The target is the thiosulfate sulfurtransferase GlpE: MLTPQQLCAKAKANVEEIDIDTLHQKVAEGARVIDVREPGEYAAGHIRQAVNMPRGVLEMQLNQHPDVAGYDDALERIAEQPLYLICRTGGRSALSAESLQRMGFNKVVSVDGGMQAWEERKYPQVTGE

The starting design is an 85-residue minibinder: LAFDYSLEELERAMGIPIDRVSPSLLRYIRRFAEIEEEDYRAAREDFIRENGDTPAVRRILREIEEALRELFEAIDRREAELAAQ

Backbone model:
């Protein structure tokens, strides 16, 4: 059985990953960011445009993303653009990216360093839901 | 063991009842269910080994298997309905 650290390392090897500074640039360009942390973590501070979809329910909430909610082809639409997944440090988001790849998404990107790195850089955050 | 969804919980997470899903969403849901079943089967024996072969453990496994069965049955019903259109 793999430890959590070994699972995360394996997932990171199998997914596209960017660093936090690259994400900061992509956010300025309007990137679609999904925060896979728990709601309490999200409420305590998150990237303004990030939508919270906790890892445990991510796959089943994508059809409700505000950009595509209500379309019969919501999943096809949300798959057309890159999805940037962020968590606290990059582990949960790598696991999530790997899971979405298994579901058929080929433009998913995990953010290494997560919100911890975002905070260290003092990049802008908001609180609340 | 990762599978946490009853059919009702899955419908709540998606925001749409399974008897209203489009063909494309149904294929997505089936893919999800297949992945969850595959992961469950791969993890089942290790779960018993690590936690013991007890009535409580067996109950958890039966609940997961029942949830998966109910999900696949609902998917199959919707697929048949769509094929009849």
């Amino acid at each position: 059985m793999l430890t959590p650290q070994q699972l995360c390392a394996k997932a990171k090897a199998n997914v596209e990953e960017i660093d936090i500074d690259t994400l900061h640039q992509k956010v300025a360009e309007g990137a679609r960011v999904i925060d896979v942390r728990e709601p309490g973590e999200y409420a305590a501070g998150h990237i303004r445009q990030a939508v919270n979809m906790p890892r445990g329910v991510l796959e089943m909430q994508l059809n409700q993303h505000p950009d595509v909610a209500g379309y019969d082809d919501a999943l096809e639409r949300i798959a057309e653009q890159p999805l940037y997944l962020i968590c606290r440090t990059g582990g949960r988001s790598a696991l999530s990216a790997e899971s979405l790849q298994r579901m058929g998404f080929n433009k998913v990107v995990s953010v290494d360093g997560g919100m911890q790195a975002w905070e260290e850089r003092k990049y802008p955050q908001v609180t609340g839901e | 063991l990762a599978f946490d969804y009853s059919l009702e919980e899955l419908e709540r997470a998606m925001g749409i009842p399974i008897d209203r899903v489009s063909p494309s969403l149904l294929r997505y849901i089936r893919r999800f269910a297949e992945i969850e079943e595959e992961d469950y089967r791969a993890a089942r024996e290790d779960f018993i080994r690590e936690n013991g072969d007890t009535p409580a453990v067996r109950r958890i496994l039966r609940e997961i298997e029942e949830a998966l069965r109910e999900l696949f049955e609902a998917i199959d019903r919707r697929e048949a309905e769509l094929a009849a259109q």

The site on GlpE combines hydrophobic side chains (Val57, Met60, Leu75, Met103 and Phe105) with charged ones, including Asp72, Glu76 and Arg102. The binder meets it with its first two helices and nearby loops. All structures and outcomes here are computed predictions, and none comes from an assay. Each variant is made from the best design so far and compared with it.

## R12Q

Arg12, in the binder's first helix, makes no lasting contact with GlpE. What happens when glutamine takes its place?

Predicted binding is about the same, and the starting design stays. Gln12 also stays clear of the target, which probably explains the indifference.

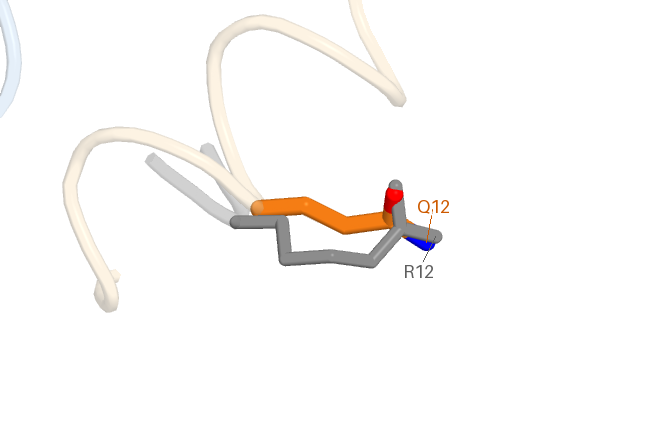
R12Q is shown with the old side chain gray and the new one orange; target residues, otherwise blue, are too distant to be drawn. Each close-up shows one of several predicted models, with close polar atoms joined by dashes; the discussion ignores those that don't recur across predictions.

## A13L and V21D

The binder's Ala13 hydrogen-bonds through its backbone to the target's Gln64, while Val21, in a binder loop, has no regular partner on GlpE. How do leucine at 13 and aspartate at 21 fare together?

The pair is computed to be strongly unfavorable and is dropped. No reliable model of the complex emerges, and this variant alone cannot tell us which replacement is responsible.

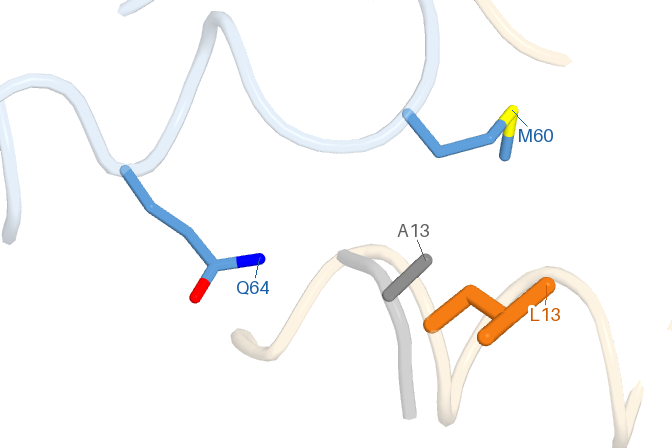
A13L is shown with the target's Met60 and Gln64.

## M14H and G15Q

Met14 of the binder rests on the target's Met60, and its backbone hydrogen-bonds to Asn63 and Gln64. Next to it, Gly15 just grazes Gln64. What if they become histidine and glutamine?

This variant is predicted to bind far worse and is set aside. Its placement on GlpE is uncertain. The cause could be lost hydrophobic packing, a loop that needs glycine's flexibility, or both.

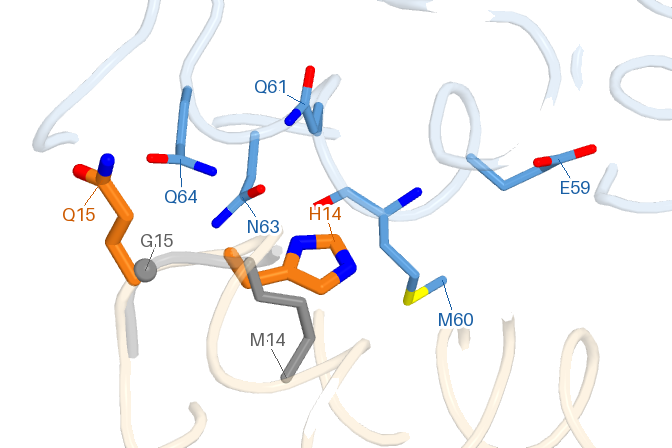
M14H and G15Q are overlaid on the earlier design's pose, near the target's Met60, Asn63 and Gln64.

## I29K

Ile29, in the binder's second helix, has no consistent contact with the target. Does a lysine here matter?

It is predicted to diminish binding sharply, so isoleucine stays. Direct contacts do not explain this, and the variant has no dependable docked structure. Perhaps isoleucine supports the binder's own hydrophobic packing.

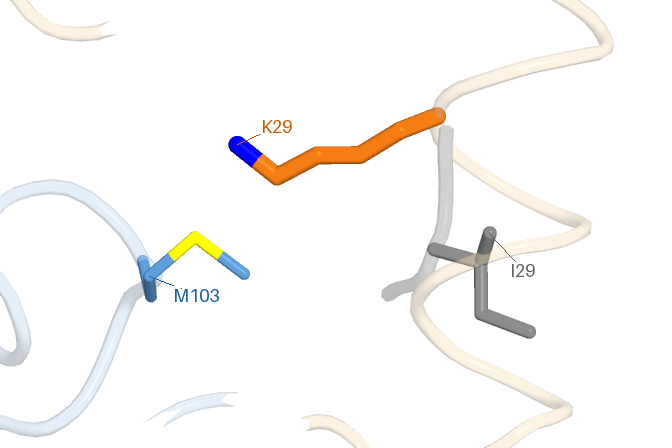
I29K is overlaid on the earlier design's pose, beside the target's Met103.

## S24R

Ser24, early in the binder's second helix, hydrogen-bonds to the target's Glu76. What does arginine do beside this acidic residue?

Computed binding hardly moves, and serine is retained. Arg24 forms salt bridges with the target's Asp72 and Glu76 and lies against Asp73 and Glu76. The cost of desolvating and ordering a long, charged side chain may cancel the gain.

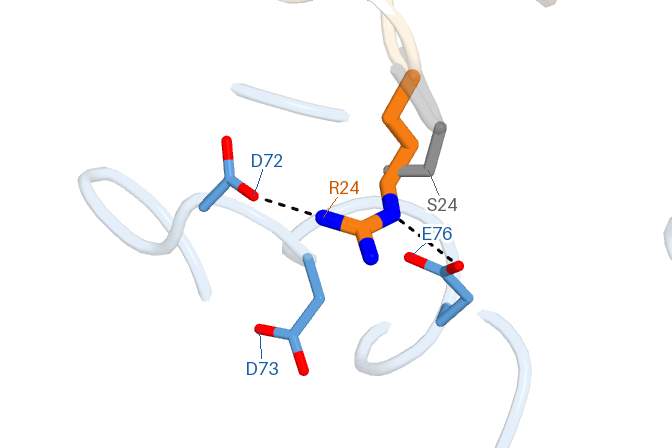
S24R is shown with the target's Asp72, Asp73 and Glu76.

## Y5H and Y28F

The binder's Tyr5 hydrogen-bonds to the backbone of GlpE's Gly56 and touches Val57 and Met60. Its Tyr28 bonds to the backbone of GlpE's Glu59 and nestles among Glu59, Met60, Leu75, Met103 and Phe105. What follows from histidine at 5 and phenylalanine at 28?

The variant is predicted to bind worse and is not kept. Its new contacts cannot be assigned with confidence. Both tyrosine hydroxyls are gone, so lost hydrogen bonding at either position might contribute.

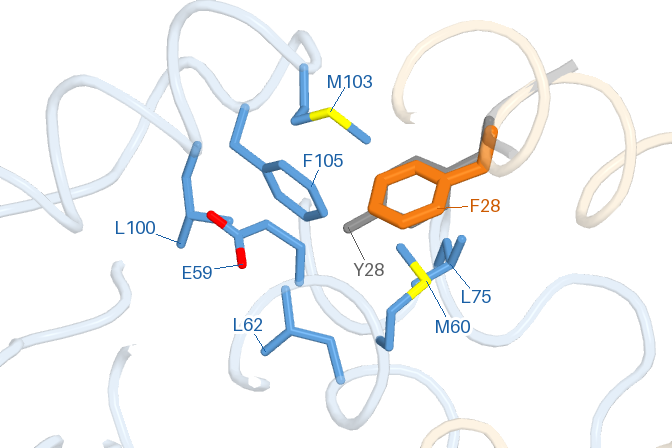
Y28F is shown with target residues including Glu59, Met60 and Leu75.

## R31Q

Arg31, on the binder's second helix, hydrogen-bonds to the backbone of the target's Arg102 and leans on Met103. How does glutamine, another hydrogen-bond donor, compare?

The replacement is computed to be highly unfavorable, and arginine remains. No clear binding arrangement is found. Glutamine may be too short to reach that backbone while also covering the methionine.

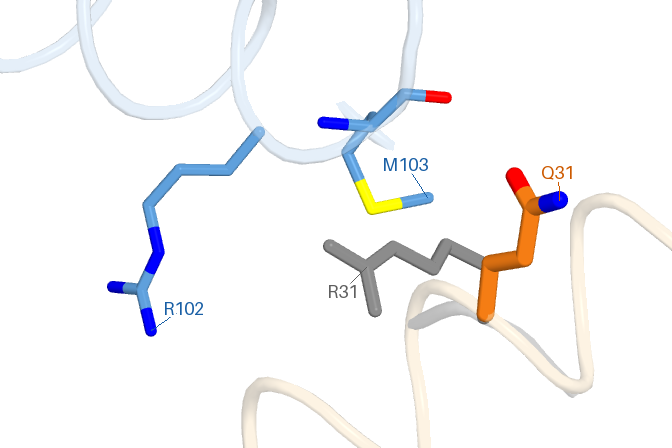
R31Q is overlaid on the earlier design's pose, with the target's Arg102 and Met103.

## R12E and R41L

Neither Arg12 nor Arg41, on the binder's first and second helices, keeps in touch with GlpE. What comes of making them glutamate and leucine?

Predicted binding is essentially unchanged, and neither replacement is adopted. The new residues also lie outside the interface, suggesting that charge at these positions matters little.

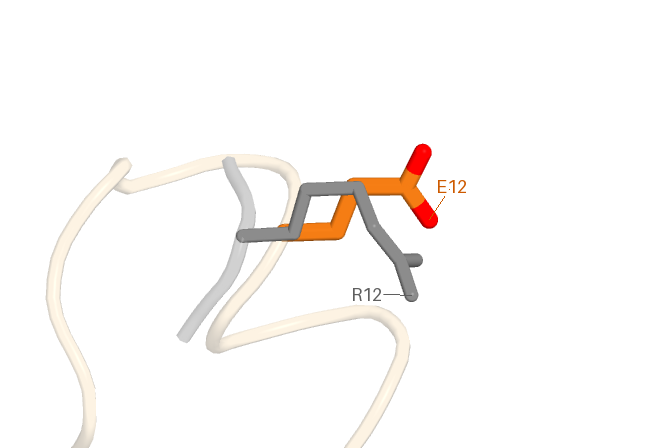
R12E is shown with no target residue near enough to draw.

## R31M and F32W

The binder's Arg31 engages the target's Arg102 and Met103, while its neighbor Phe32 presses against Glu59, Met60 and Met103. What do methionine at 31 and tryptophan at 32 bring?

Together they are predicted to diminish binding greatly, and both are discarded. The complex cannot be modelled reliably. Methionine lacks arginine's hydrogen-bond donors and tryptophan may crowd the patch, but these effects are not separated.

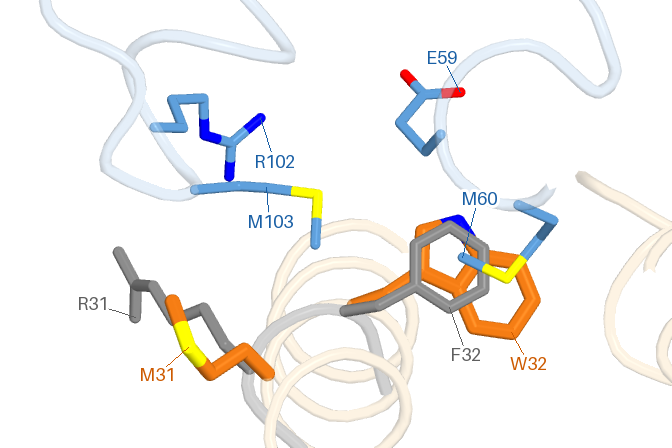
R31M and F32W are shown with the target's Glu59, Met60, Arg102 and Met103.

## Y28V

The binder's Tyr28 sets its ring among GlpE's hydrophobic side chains and bonds to the Glu59 backbone. How does valine, small and hydrophobic, serve here?

The variant is predicted to bind much worse, so tyrosine stays. There is no trustworthy structure to inspect, but valine probably leaves the space underfilled, and its side chain cannot hydrogen-bond.

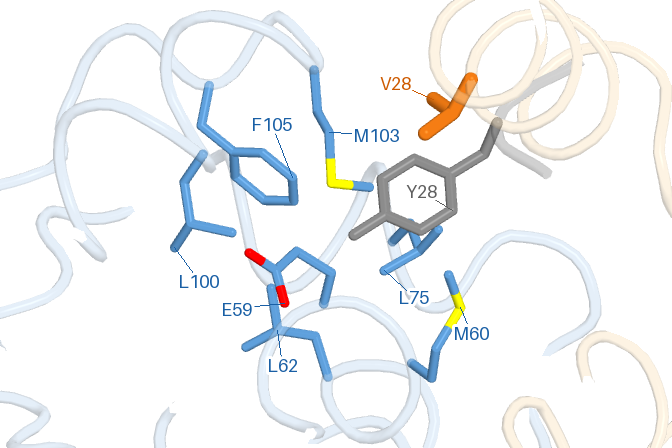
Y28V is shown with target residues including Glu59, Leu75, Met103 and Phe105.

## Y28F

Phenylalanine keeps the ring of the binder's Tyr28 and omits the hydroxyl that can bond to the target's Glu59 backbone. What does this replacement do alone?

It is computed to be very unfavorable and is not adopted. The binder no longer settles into a definite position, which suggests that, in this setting, the hydroxyl helps anchor the second helix.

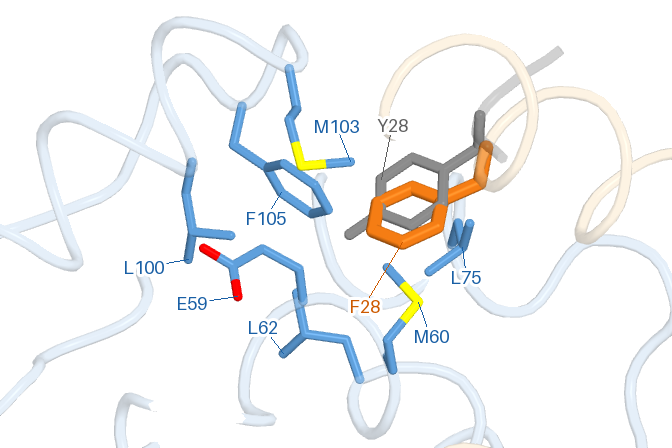
Y28F is shown amid target residues including Glu59, Met60, Met103 and Phe105.

## L25D and Y28F

The binder's Leu25 only brushes the target's Leu75, one helical turn from Tyr28 and its bond to GlpE's Glu59. What happens with aspartate at 25 and phenylalanine at 28?

The pair is predicted to boost binding greatly, and this variant becomes the best design so far. Asp25 hydrogen-bonds to the backbone of the target's Ala74, Leu75 and Glu76 and lies against Asp73 and Leu75. Phe28 meets Leu75, Glu76 and Phe105, and the binder's Ser22 gains packing against Asp72.

A carboxylate suits the exposed backbone NH groups at the start of a helix, so Asp25 plausibly caps this target helix and supplies a new anchor. Comparison with Y28F alone credits aspartate when Phe28 is present, but does not show whether phenylalanine is needed.

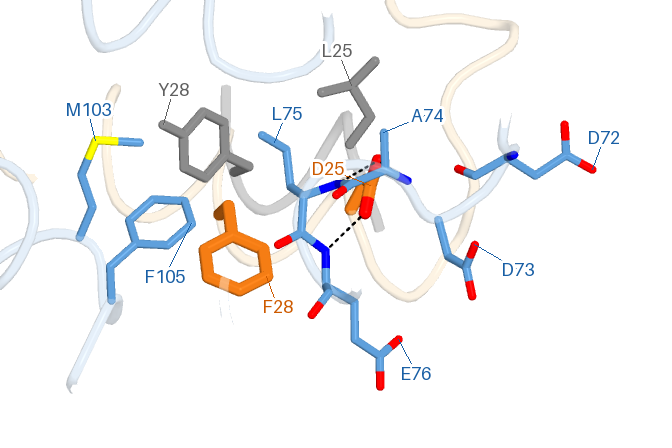
L25D and Y28F are shown with the target's Asp72 through Glu76, Met103 and Phe105.

## E50R

Far along the second helix, the binder's Glu50 makes glancing contact with the target's Met1. What is the effect of reversing its charge with arginine?

The replacement is computed to be roughly neutral, and glutamate stays. Arg50 does rest against Met1, but a contact at a probably mobile chain end may be worth little.

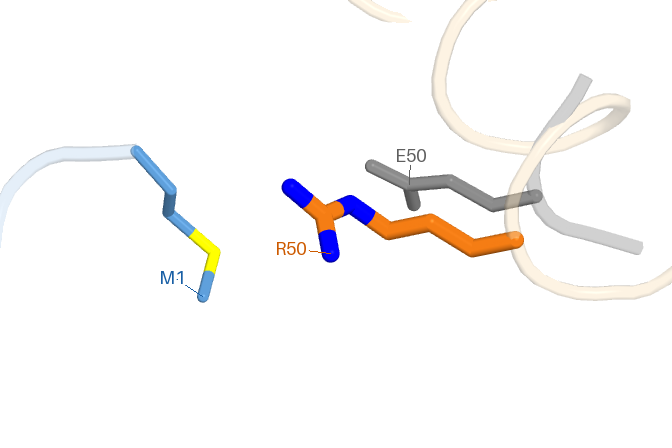
E50R is shown with the target's Met1.

## A13L

In the best design so far, Ala13 touches the target's Met60 and keeps its backbone bond to Gln64. What does leucine do here as the sole replacement?

This variant is predicted to bind better, and Leu13 is carried forward with Asp25 and Phe28. It preserves the bond to Gln64 and now packs against the target's Val57. The longer side chain likely covers hydrophobic surface beyond alanine's reach.

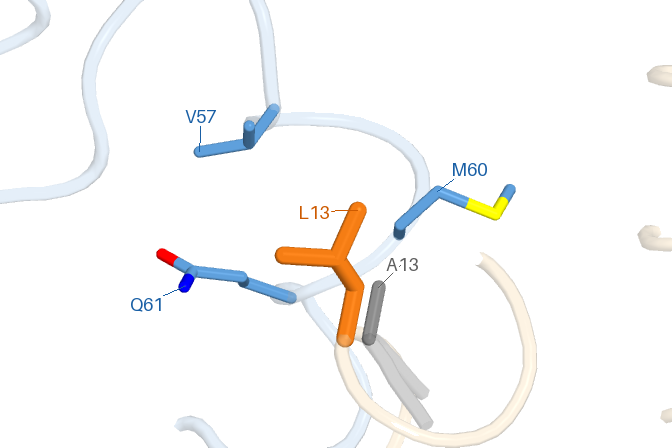
A13L is shown with the target's Val57, Met60 and Gln61.

## I29K revisited

The binder's Ile29 now lightly touches the target's Leu75. How does lysine fare in this altered interface?

Lysine is again predicted to diminish binding severely and is rejected, with no well-defined complex. Similar losses in both settings suggest that a charge is hard to accommodate here, whether within the binder or beside GlpE's hydrophobic patch.

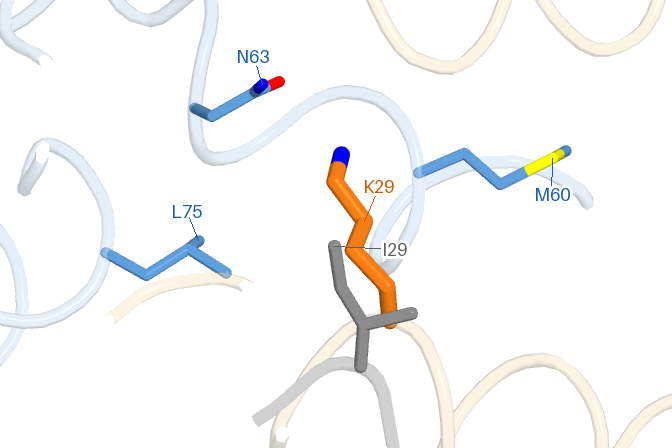
I29K is shown with the target's Met60, Asn63 and Leu75.

## E50R revisited

With Leu13 in place, the binder's Glu50 sits against the target's Met1. Does arginine make a difference now?

Predicted binding stays level, so the design keeps Glu50. Arg50 touches the same methionine, and either side chain seems adequate for this peripheral contact.

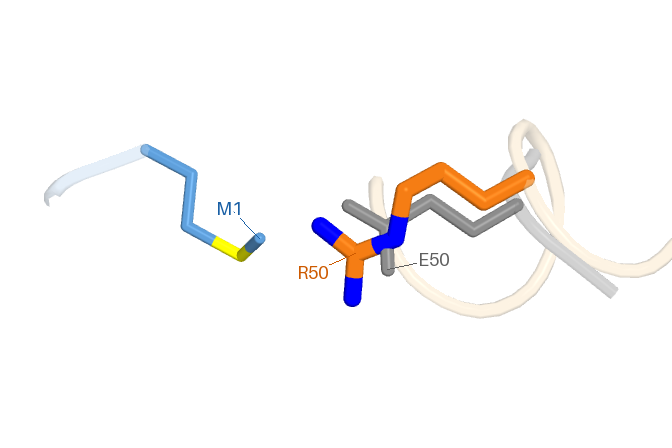
E50R is shown beside Met1 of the target.

## V21D

Val21, in the loop between the binder's first two helices, still has no persistent target contact. What happens when it alone becomes aspartate?

The variant is predicted to bind far worse, and valine is kept. The bound arrangement is unresolved, and target contacts offer no explanation. Valine may brace the loop leading into the second helix. V21D is thus the likelier cause of the earlier loss alongside A13L.

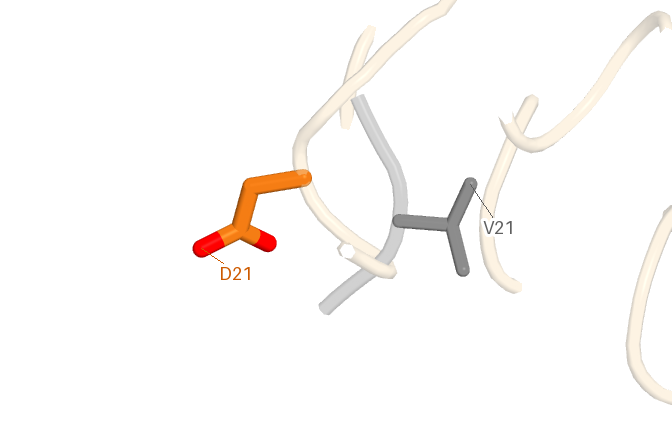
V21D is overlaid on the earlier design's pose, with no target residue near enough to draw.

## What GlpE wants from a binder

The best design overall carries A13L, L25D and Y28F: LAFDYSLEELERLMGIPIDRVSPSDLRFIRRFAEIEEEDYRAAREDFIRENGDTPAVRRILREIEEALRELFEAIDRREAELAAQ

It is predicted to bind far better than the starting design, and its interface is modelled with confidence.

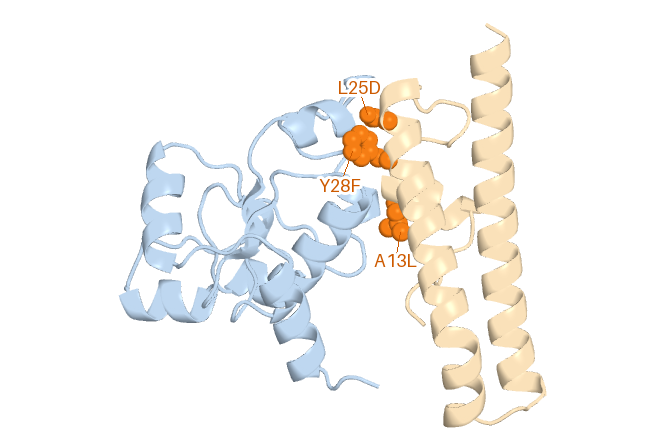
The whole final complex is shown with the target pale blue, the binder pale orange and the side chains that differ from the start as orange spheres.

The predictions favor hydrophobic packing held in place by hydrogen bonds to the target's backbone. On the binder's first helix, Leu10, Leu13 and Met14 cover GlpE's Val57 and Met60, with leucine preferred to alanine at 13. On the second, aromatic rings at 28 and 32 cover the patch around GlpE's Met60, Leu75, Met103 and Phe105.

For polar anchors, the predictions favor aspartate at 25, facing the target's backbone from Ala74 to Glu76, and arginine at 31, reaching the backbone of Arg102. The binder's Tyr5, Ser22 and Ser24 add hydrogen bonds. Its Ile35 packs against the target's Arg102 and Met103, and its Glu38 and Asp39 form salt bridges with Arg102, although no variant tests these three positions.

The predictions disfavor valine at 28, phenylalanine there without Asp25, and glutamine at 31, as well as the pairs M14H with G15Q and R31M with F32W. They also favor keeping Val21 and Ile29 hydrophobic, although these residues scarcely meet the target. Changing the charge at binder positions 12, 24, 41 or 50 offers no predicted gain, even where new salt bridges appear.